Q: What surface of the target does this binder cover?

A: The target is a STAS domain-containing protein from Mycobacteriaceae, and the 63-residue minibinder lies across several strands and a neighbouring helix. All structures and outcomes here are computed predictions, with no experimental check.

Q: Here are the starting sequences.

Target: MVTAKTTPGAVLRLTSSRSDDGFIRARALSDSTIMITVFGDIDAASAEDLCDGIERHLGRHSQLVLDFSRVGFFGTAGFEVLSRLHARCQRAGVDWVLVPGPEVARLLRICDPNNVLRTAPNIVSAVAVLSRLPHRTSHLRAVAR

Binder: NAINLTEKELFEVFDILRESMKKGDSEEKAYEKFKKRVKKYDSADDEEVYRLFKMIIAFLRSA

Co-folded model of the target and the binder:
């Protein structure tokens, strides 16, 4: 077993450990909005742990910016992550916007032709999209009950 | 919205506006601080900078 190290720029496959397969940075933009940036590759080996990692950060925020612009590989396992996340956010009343980057955007044109997932070309645009939505002040607390 | 900021730059301008709001700065004073910083990052015209300012302020106020 190899102990993972917290080093900047580490990719998901660096340690071959099965404990964490995603590199995620989460920072609150406001009391209501969290921004999650994902690094590395999203494939069958990393998808489940990455999805769990993202979901751990959804606790008290009603809005999410999910930034995939630094994701390298993104295949159908990645789209399954986004689909499951979408369903979770719908149930929890969390509005979210994906920043996909070029490779992810290309796959979404094939996999999400009806634009079910809300996207923006960059993080400033993502914030602008969220700013136009109605605020949700206690929805997550109600869902937790 | 034509202005594009990096993650670091976005959080920097958010911090500027949060601090200005905590100090009780007038909207005009907050805008001047914001514009000075954004102009270091992007060559957008004043109208675009002002629209971004109003969007972020509204976002931070939960308006």
């Amino acid at each position: 077993m190899v102990t993972a190290k917290t080093t900047p720029g580490a990719v998901l496959r660096l340690t071959s450990s099965r404990s964490d397969d995603g590199f995620i940075r989460a920072r609150a933009l406001s009391d209501s909005t969290i921004m999650i940036t994902v690094f590395g590759d999203i494939d069958a080996a990393s998808a489940e742990d990455l999805c769990d990692g993202i979901e751990r950060h959804l606790g008290r925020h009603s809005q999410l910016v999910l930034d995939f612009s630094r994701v390298g590989f993104f295949g159908t396992a990645g789209f399954e992550v986004l689909s499951r996340l979408h369903a979770r956010c719908q149930r929890a009343g969390v509005d979210w916007v994906l920043v996909p980057g070029p490779e992810v955007a290309r796959l979404l044109r094939i996999c999400d032709p009806n634009n079910v997932l809300r996207t923006a070309p960059n993080i400033v645009s993502a914030v602008a999209v969220l700013s136009r939505l109605p605020h949700r002040t206690s929805h997550l607390r109600a869902v937790a009950r | 919205n034509a202005i594009n900021l990096t993650e670091k730059e976005l959080f920097e301008v958010f911090d500027i506006l949060r601090e200005s709001m905590k100090k009780g700065d007038s909207e005009e004073k907050a805008y001047e601080k914001f514009k000075k910083r954004v102009k270091k990052y992007d060559s957008a015209d004043d109208e675009e900078v002002y629209r971004l300012f109003k969007m972020i302020i509204a976002f931070l106020r939960s308006a």

Each trial makes substitutions in the reference, the best binder so far. In the first, is the L10I/F11D variant a weaker or stronger partner for the target?

A: Weaker, the prediction says, with no reliable placement. In the binder's first helix, Leu10 rests on the target's Leu29 and Ile123, while Phe11 covers target Arg27, Ala28, Leu29 and Met35. A short, charged aspartate probably suits that largely greasy patch poorly, though isoleucine's different branching may also matter.

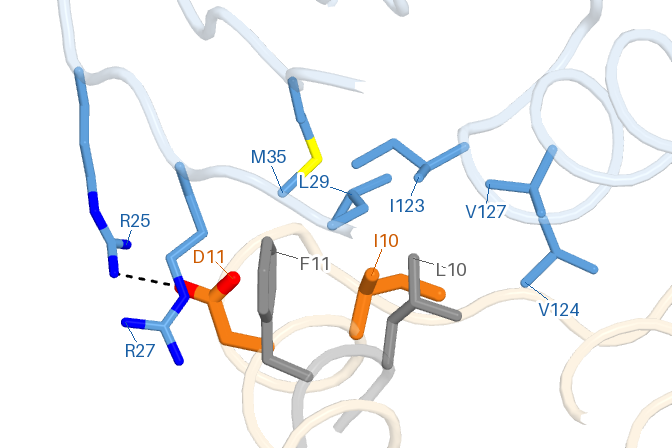
L10I/F11D near target Arg27, Leu29, Met35 and Ile123, with old side chains gray, new ones orange and target residues blue. Throughout, dashed lines are the polar contacts of just the one model drawn; the text counts only contacts that most of the models share.

Q: Would you expect I3V/E7R to loosen the binder's hold?

A: Yes, the predicted hold loosens greatly, and the pose becomes uncertain. Binder Ile3, in the opening loop, only grazes target Val124. Binder Glu7, in the first helix, forms a salt bridge with the target's Arg25, hydrogen-bonds to its Thr37 and leans on its Met35. Reversing that charge beside an arginine is the likelier culprit.

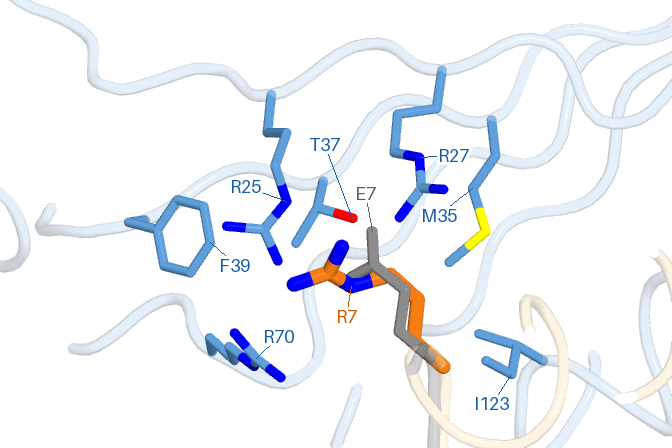
E7R, overlaid on the reference pose, near target Arg25, Arg27, Met35 and Thr37.

Q: Does E7Y help or hurt?

A: It hurts predicted binding badly, and no convincing complex emerges. This substitution stands alone, so binder position 7 itself matters. Tyrosine can hydrogen-bond, but it is bulky and neutral. Losing the salt bridge to target Arg25 seems to outweigh any relief from the like charge of target Asp67 nearby.

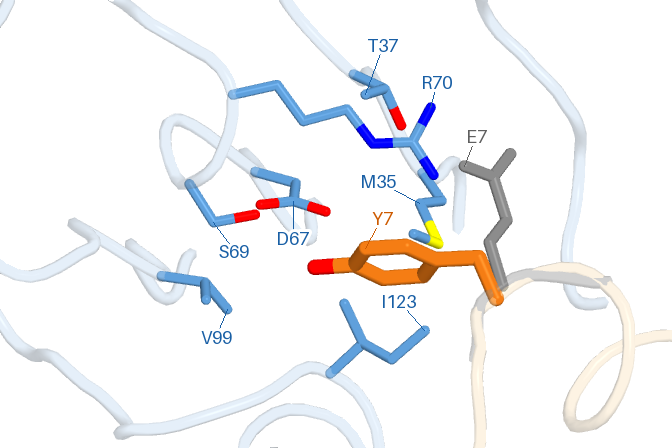
E7Y, overlaid on the reference pose, near target Met35, Thr37 and Asp67.

Q: How does L5F/F11R/R18S compare with the reference in affinity?

A: It falls far short in the prediction and has no dependable pose. The substitutions enlarge binder Leu5, a loop residue lying on target Val124, replace the Phe11 ring with a positive charge near target Arg27, and remove the side chain through which binder Arg18 hydrogen-bonds to the target's Leu29 backbone. Any of these could contribute.

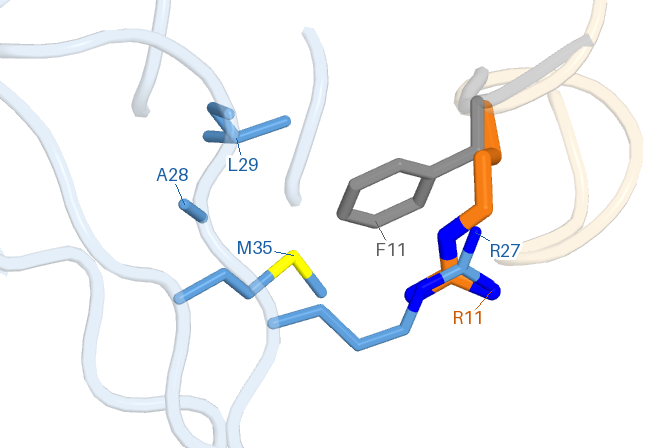
F11R, overlaid on the reference pose, near target Arg27, Ala28, Leu29 and Met35.

Q: Is L5F/E7Q a weaker or stronger partner?

A: Much weaker, by prediction, and its placement is unresolved. Glutamine keeps the shape of binder Glu7 without its charge, which suggests that the attraction to target Arg25 matters. However, the binder's new Phe5 might also fit poorly against target Val124.

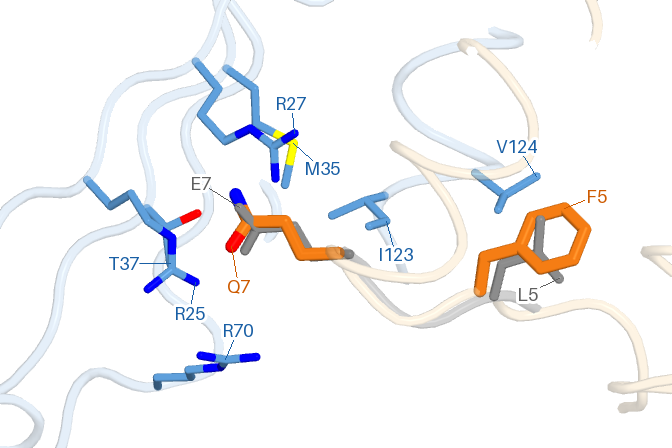
L5F/E7Q, overlaid on the reference pose, near target Arg25, Thr37 and Val124.

Q: Would you expect F59Q to loosen the hold?

A: No, the modelled hold tightens greatly, and this variant becomes the reference. Phe59, in the binder's third helix, sits against the target's Thr33, Val127 and Ser131. Glutamine still touches Val127 and hydrogen-bonds to target Ser30, Thr33, Gln63 and Ser131, plausibly satisfying polar groups that a ring merely covers. Nearby, binder Ser62 trades a backbone hydrogen bond with target His135 for a bond to target Ser32, and binder Ala63 meets target Asp31.

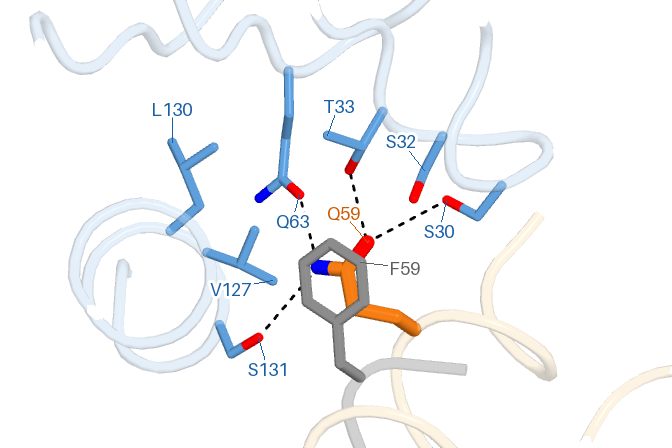
F59Q among target Ser30, Thr33, Gln63, Val127 and Ser131.

Q: Does I3L/L10Q/F14L help or hurt?

A: It hurts considerably in the prediction, leaving no trustworthy pose. Binder Ile3 makes only glancing contact, whereas Leu10 and Phe14 both press on target Leu29 from the first helix. A polar glutamine against the target's Leu29 and Ile123 is a plausible cause, but this trial cannot separate the substitutions.

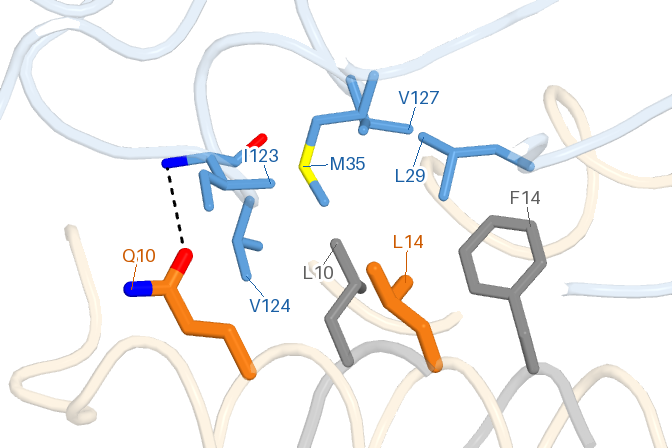
L10Q/F14L near target Leu29, Met35 and Ile123.

Q: How does the affinity of I3L/T6K/E7P compare with the reference?

A: It is computed to fall well below it, and the binder shifts position. Binder positions 3 and 6 skim the target before and after. Pro7 touches the target's Met35 and Ile123, but the salt bridge to its Arg25 and the hydrogen bond to its Thr37 are gone. Nonpolar contact apparently cannot replace them.

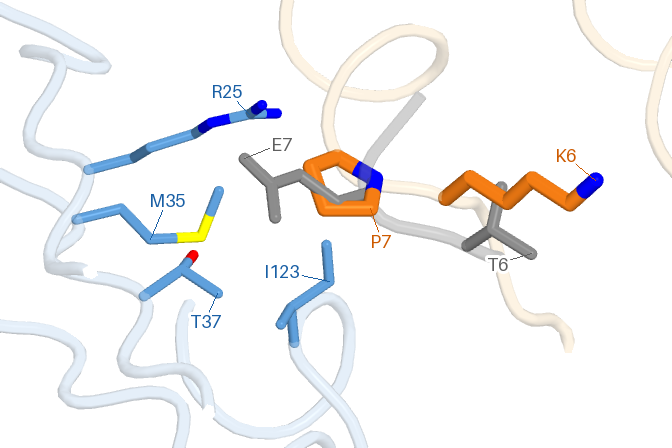
T6K/E7P near target Arg25, Met35, Thr37 and Ile123.

Q: Is T6Y/E7F/S62Q a weaker or stronger partner?

A: Far weaker, it appears from the prediction, with no settled pose. Binder Thr6 only brushes target Ile123, and binder Ser62 hydrogen-bonds to target Ser32, so larger residues could disturb either spot. Phenylalanine at binder position 7 also removes the charge facing target Arg25, and the similar tyrosine is damaging on its own.

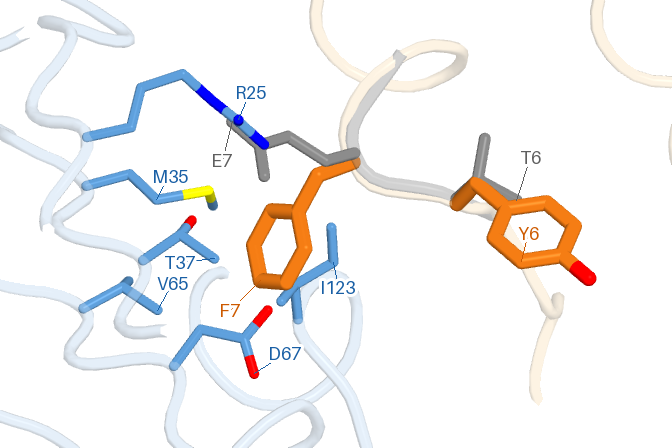
T6Y/E7F, overlaid on the reference pose, near target Arg25, Met35, Thr37 and Ile123.

Q: Would you expect A2K/I3E to loosen the hold?

A: Yes, it is predicted to loosen sharply, and the placement becomes doubtful. Binder Ala2 has no lasting contact, and Ile3 only skims target Asn122 and Val124, so the contacts do not explain the loss. Charged residues may be unwelcome near that valine.

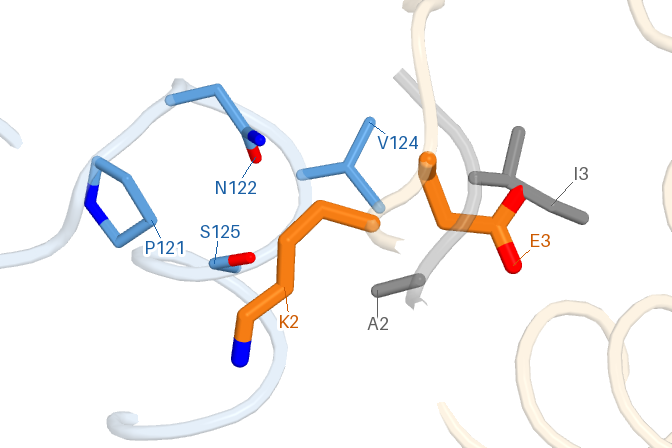
A2K/I3E near target Pro121, Asn122, Val124 and Ser125.

Q: Does L52F/M55Y help or hurt?

A: Neither, in the prediction, so the reference stays. In the binder's third helix, Phe52 settles on target Val124, which leucine hardly reaches. Binder Met55 lies on target Val127, Ala128 and Ser131; tyrosine gives up Val127 but adds hydrogen bonds involving target Ser131 and Arg132. Elsewhere, binder Ile3 and Asp15 gain contact, while binder Gln59 loses target Val127. The gains and losses may cancel.

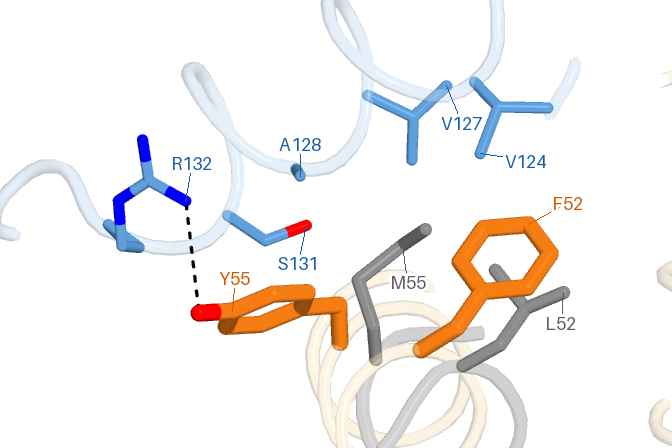
L52F/M55Y near target Val124, Val127, Ala128, Ser131 and Arg132.

Q: How does K8D/A58E compare with the reference in affinity?

A: It outperforms the reference in predicted affinity and replaces it. Lys8, in the binder's first helix, has no steady partner, but aspartate there forms a salt bridge with target Arg27, which binder Glu7 now engages too. Binder position 58, in the third helix, makes no lasting contact either way. Better charge pairing is the likely explanation, although K8D is not tried alone.

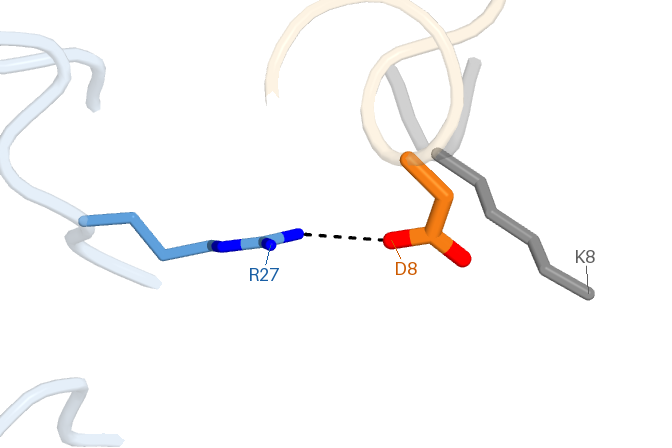
K8D beside target Arg27.

Q: Is I3K/N4K/F14D a weaker or stronger partner?

A: It is predicted to be much weaker, with no credible pose. Lysines enter the binder's opening loop, where Asn4 rests on target Asn122, and aspartate replaces binder Phe14 against target Leu29. Burying a charge on a leucine is usually costly, though the loop substitutions may share the blame.

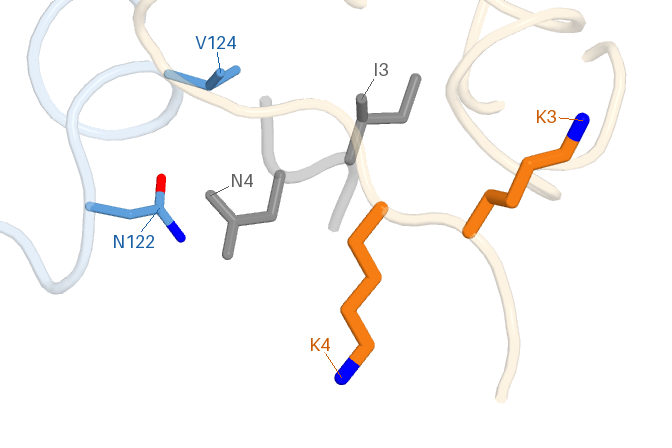
I3K/N4K, overlaid on the reference pose, near target Asn122 and Val124.

Q: Would you expect N4Y/L10M/R18T to loosen the hold?

A: Yes, the computed hold loosens severely, and the binder cannot be placed with confidence. Tyrosine adds bulk beside target Asn122, methionine reshapes the contact with target Leu29 and Ile123, and threonine is probably too short to keep binder Arg18's bond to the target backbone. Their separate effects are unknown.

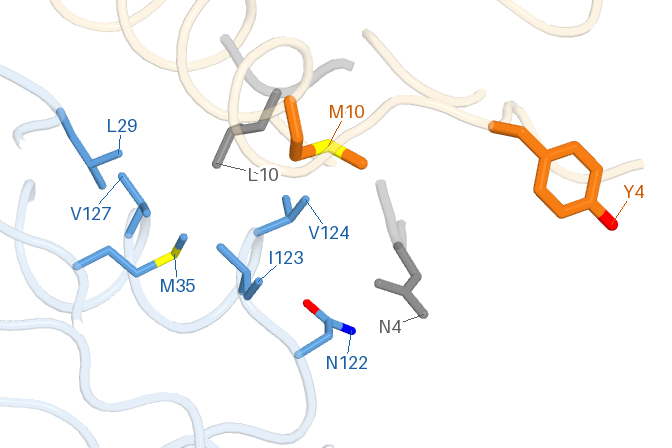
N4Y/L10M near target Leu29, Asn122 and Ile123.

Q: Does A2Y/K40Q/Q59F help or hurt?

A: It helps predicted binding, and this variant becomes the reference. Binder Tyr2 reaches the target's Val124 and Ala128, where alanine makes no steady contact. Position 40, in the binder's second helix, has no partner before or after. Binder Phe59 returns to target Thr33, Val127 and Ser131, giving up glutamine's hydrogen bonds, while binder Met55 and Ala63 lose some contact. Since F59Q alone is so favorable, Tyr2 may be outweighing a cost at 59, but no variant isolates it.

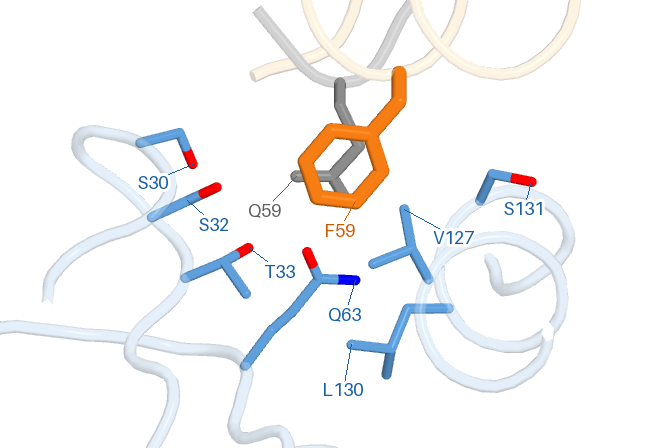
Q59F among target Ser30, Thr33, Gln63, Val127 and Ser131.

Q: How does the affinity of F11M compare with the reference?

A: It falls short in the prediction. Binder Met11 keeps the contact with target Arg27 but loses target Ala28, Leu29 and Met35, and binder Leu10 slips off that leucine too. Being hydrophobic seems insufficient here; the broad ring probably spans the strands better than a flexible chain.

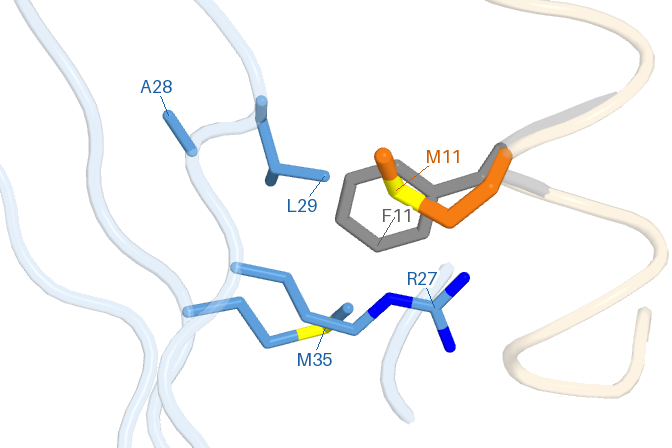
F11M near target Arg27, Ala28, Leu29 and Met35.

Q: Is F14L/D25K/R37K a weaker or stronger partner?

A: Apparently neither, as modelled, so the reference is unchanged. Binder Leu14 still lies on target Leu29, and binder positions 25 and 37, in a loop and the second helix, have no steady partners. Binder Phe59 gains target Leu29 and Ser30, while binder Glu7 is no longer close to target Asp67. Leucine seems adequate at 14, which points more toward L10Q in the earlier I3L/L10Q/F14L loss.

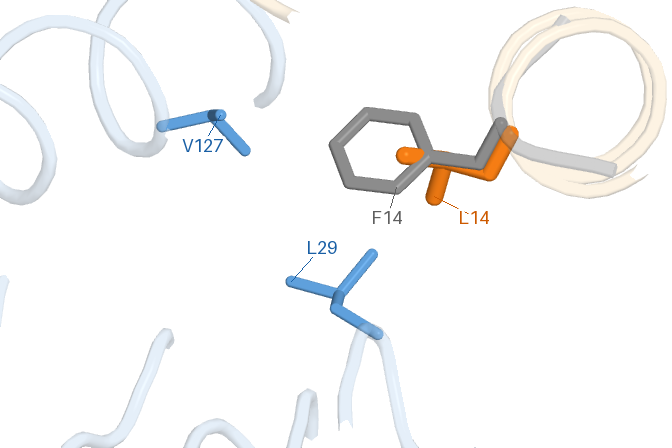
F14L near target Leu29 and Val127.

Q: Which design is best overall?

A: The one carrying A2Y/K8D/K40Q/A58E relative to the start, with position 59 back to phenylalanine. It is predicted to bind far better than the starting design, with a confidently modelled interface.

Final binder: NYINLTEDELFEVFDILRESMKKGDSEEKAYEKFKKRVKQYDSADDEEVYRLFKMIIEFLRSA

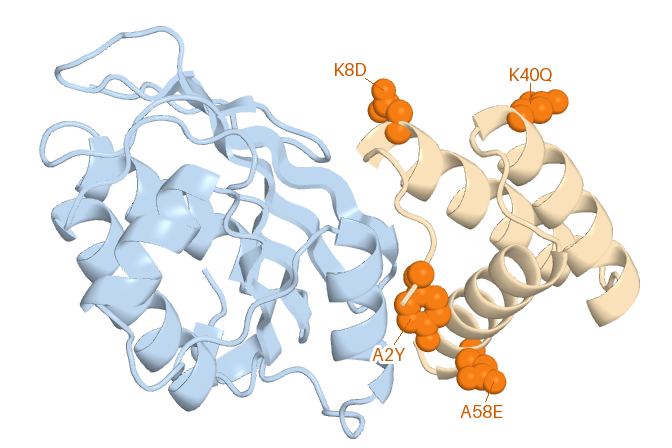
The final complex, with the target pale blue, the binder pale orange and side chains that differ from the start as orange spheres.

Q: What does this target want from a binder?

A: The predictions favor acidic side chains facing the target's Arg25 and Arg27: glutamate at binder position 7 and, less certainly, aspartate at 8. Beside them, they favor a nonpolar cluster around target Leu29, with leucine at binder position 10, phenylalanine at 11, and phenylalanine or leucine at 14. Binder Asn4, Leu5 and Arg18 seem worth keeping, though none is tested alone.

Along the target's helix, they appear to favor tyrosine at binder position 2 and accept methionine at 55, or tyrosine there alongside Phe52. At binder position 59, glutamine wins the only direct comparison, although the best design has phenylalanine; Gln59 with Tyr2 remains untested.

The predictions argue against replacing binder Glu7, losing the ring at 11, or putting polar or charged side chains in the nonpolar cluster. Every variant that adds charge at binder positions 2 to 4 also fares badly, so that loop is probably best left neutral.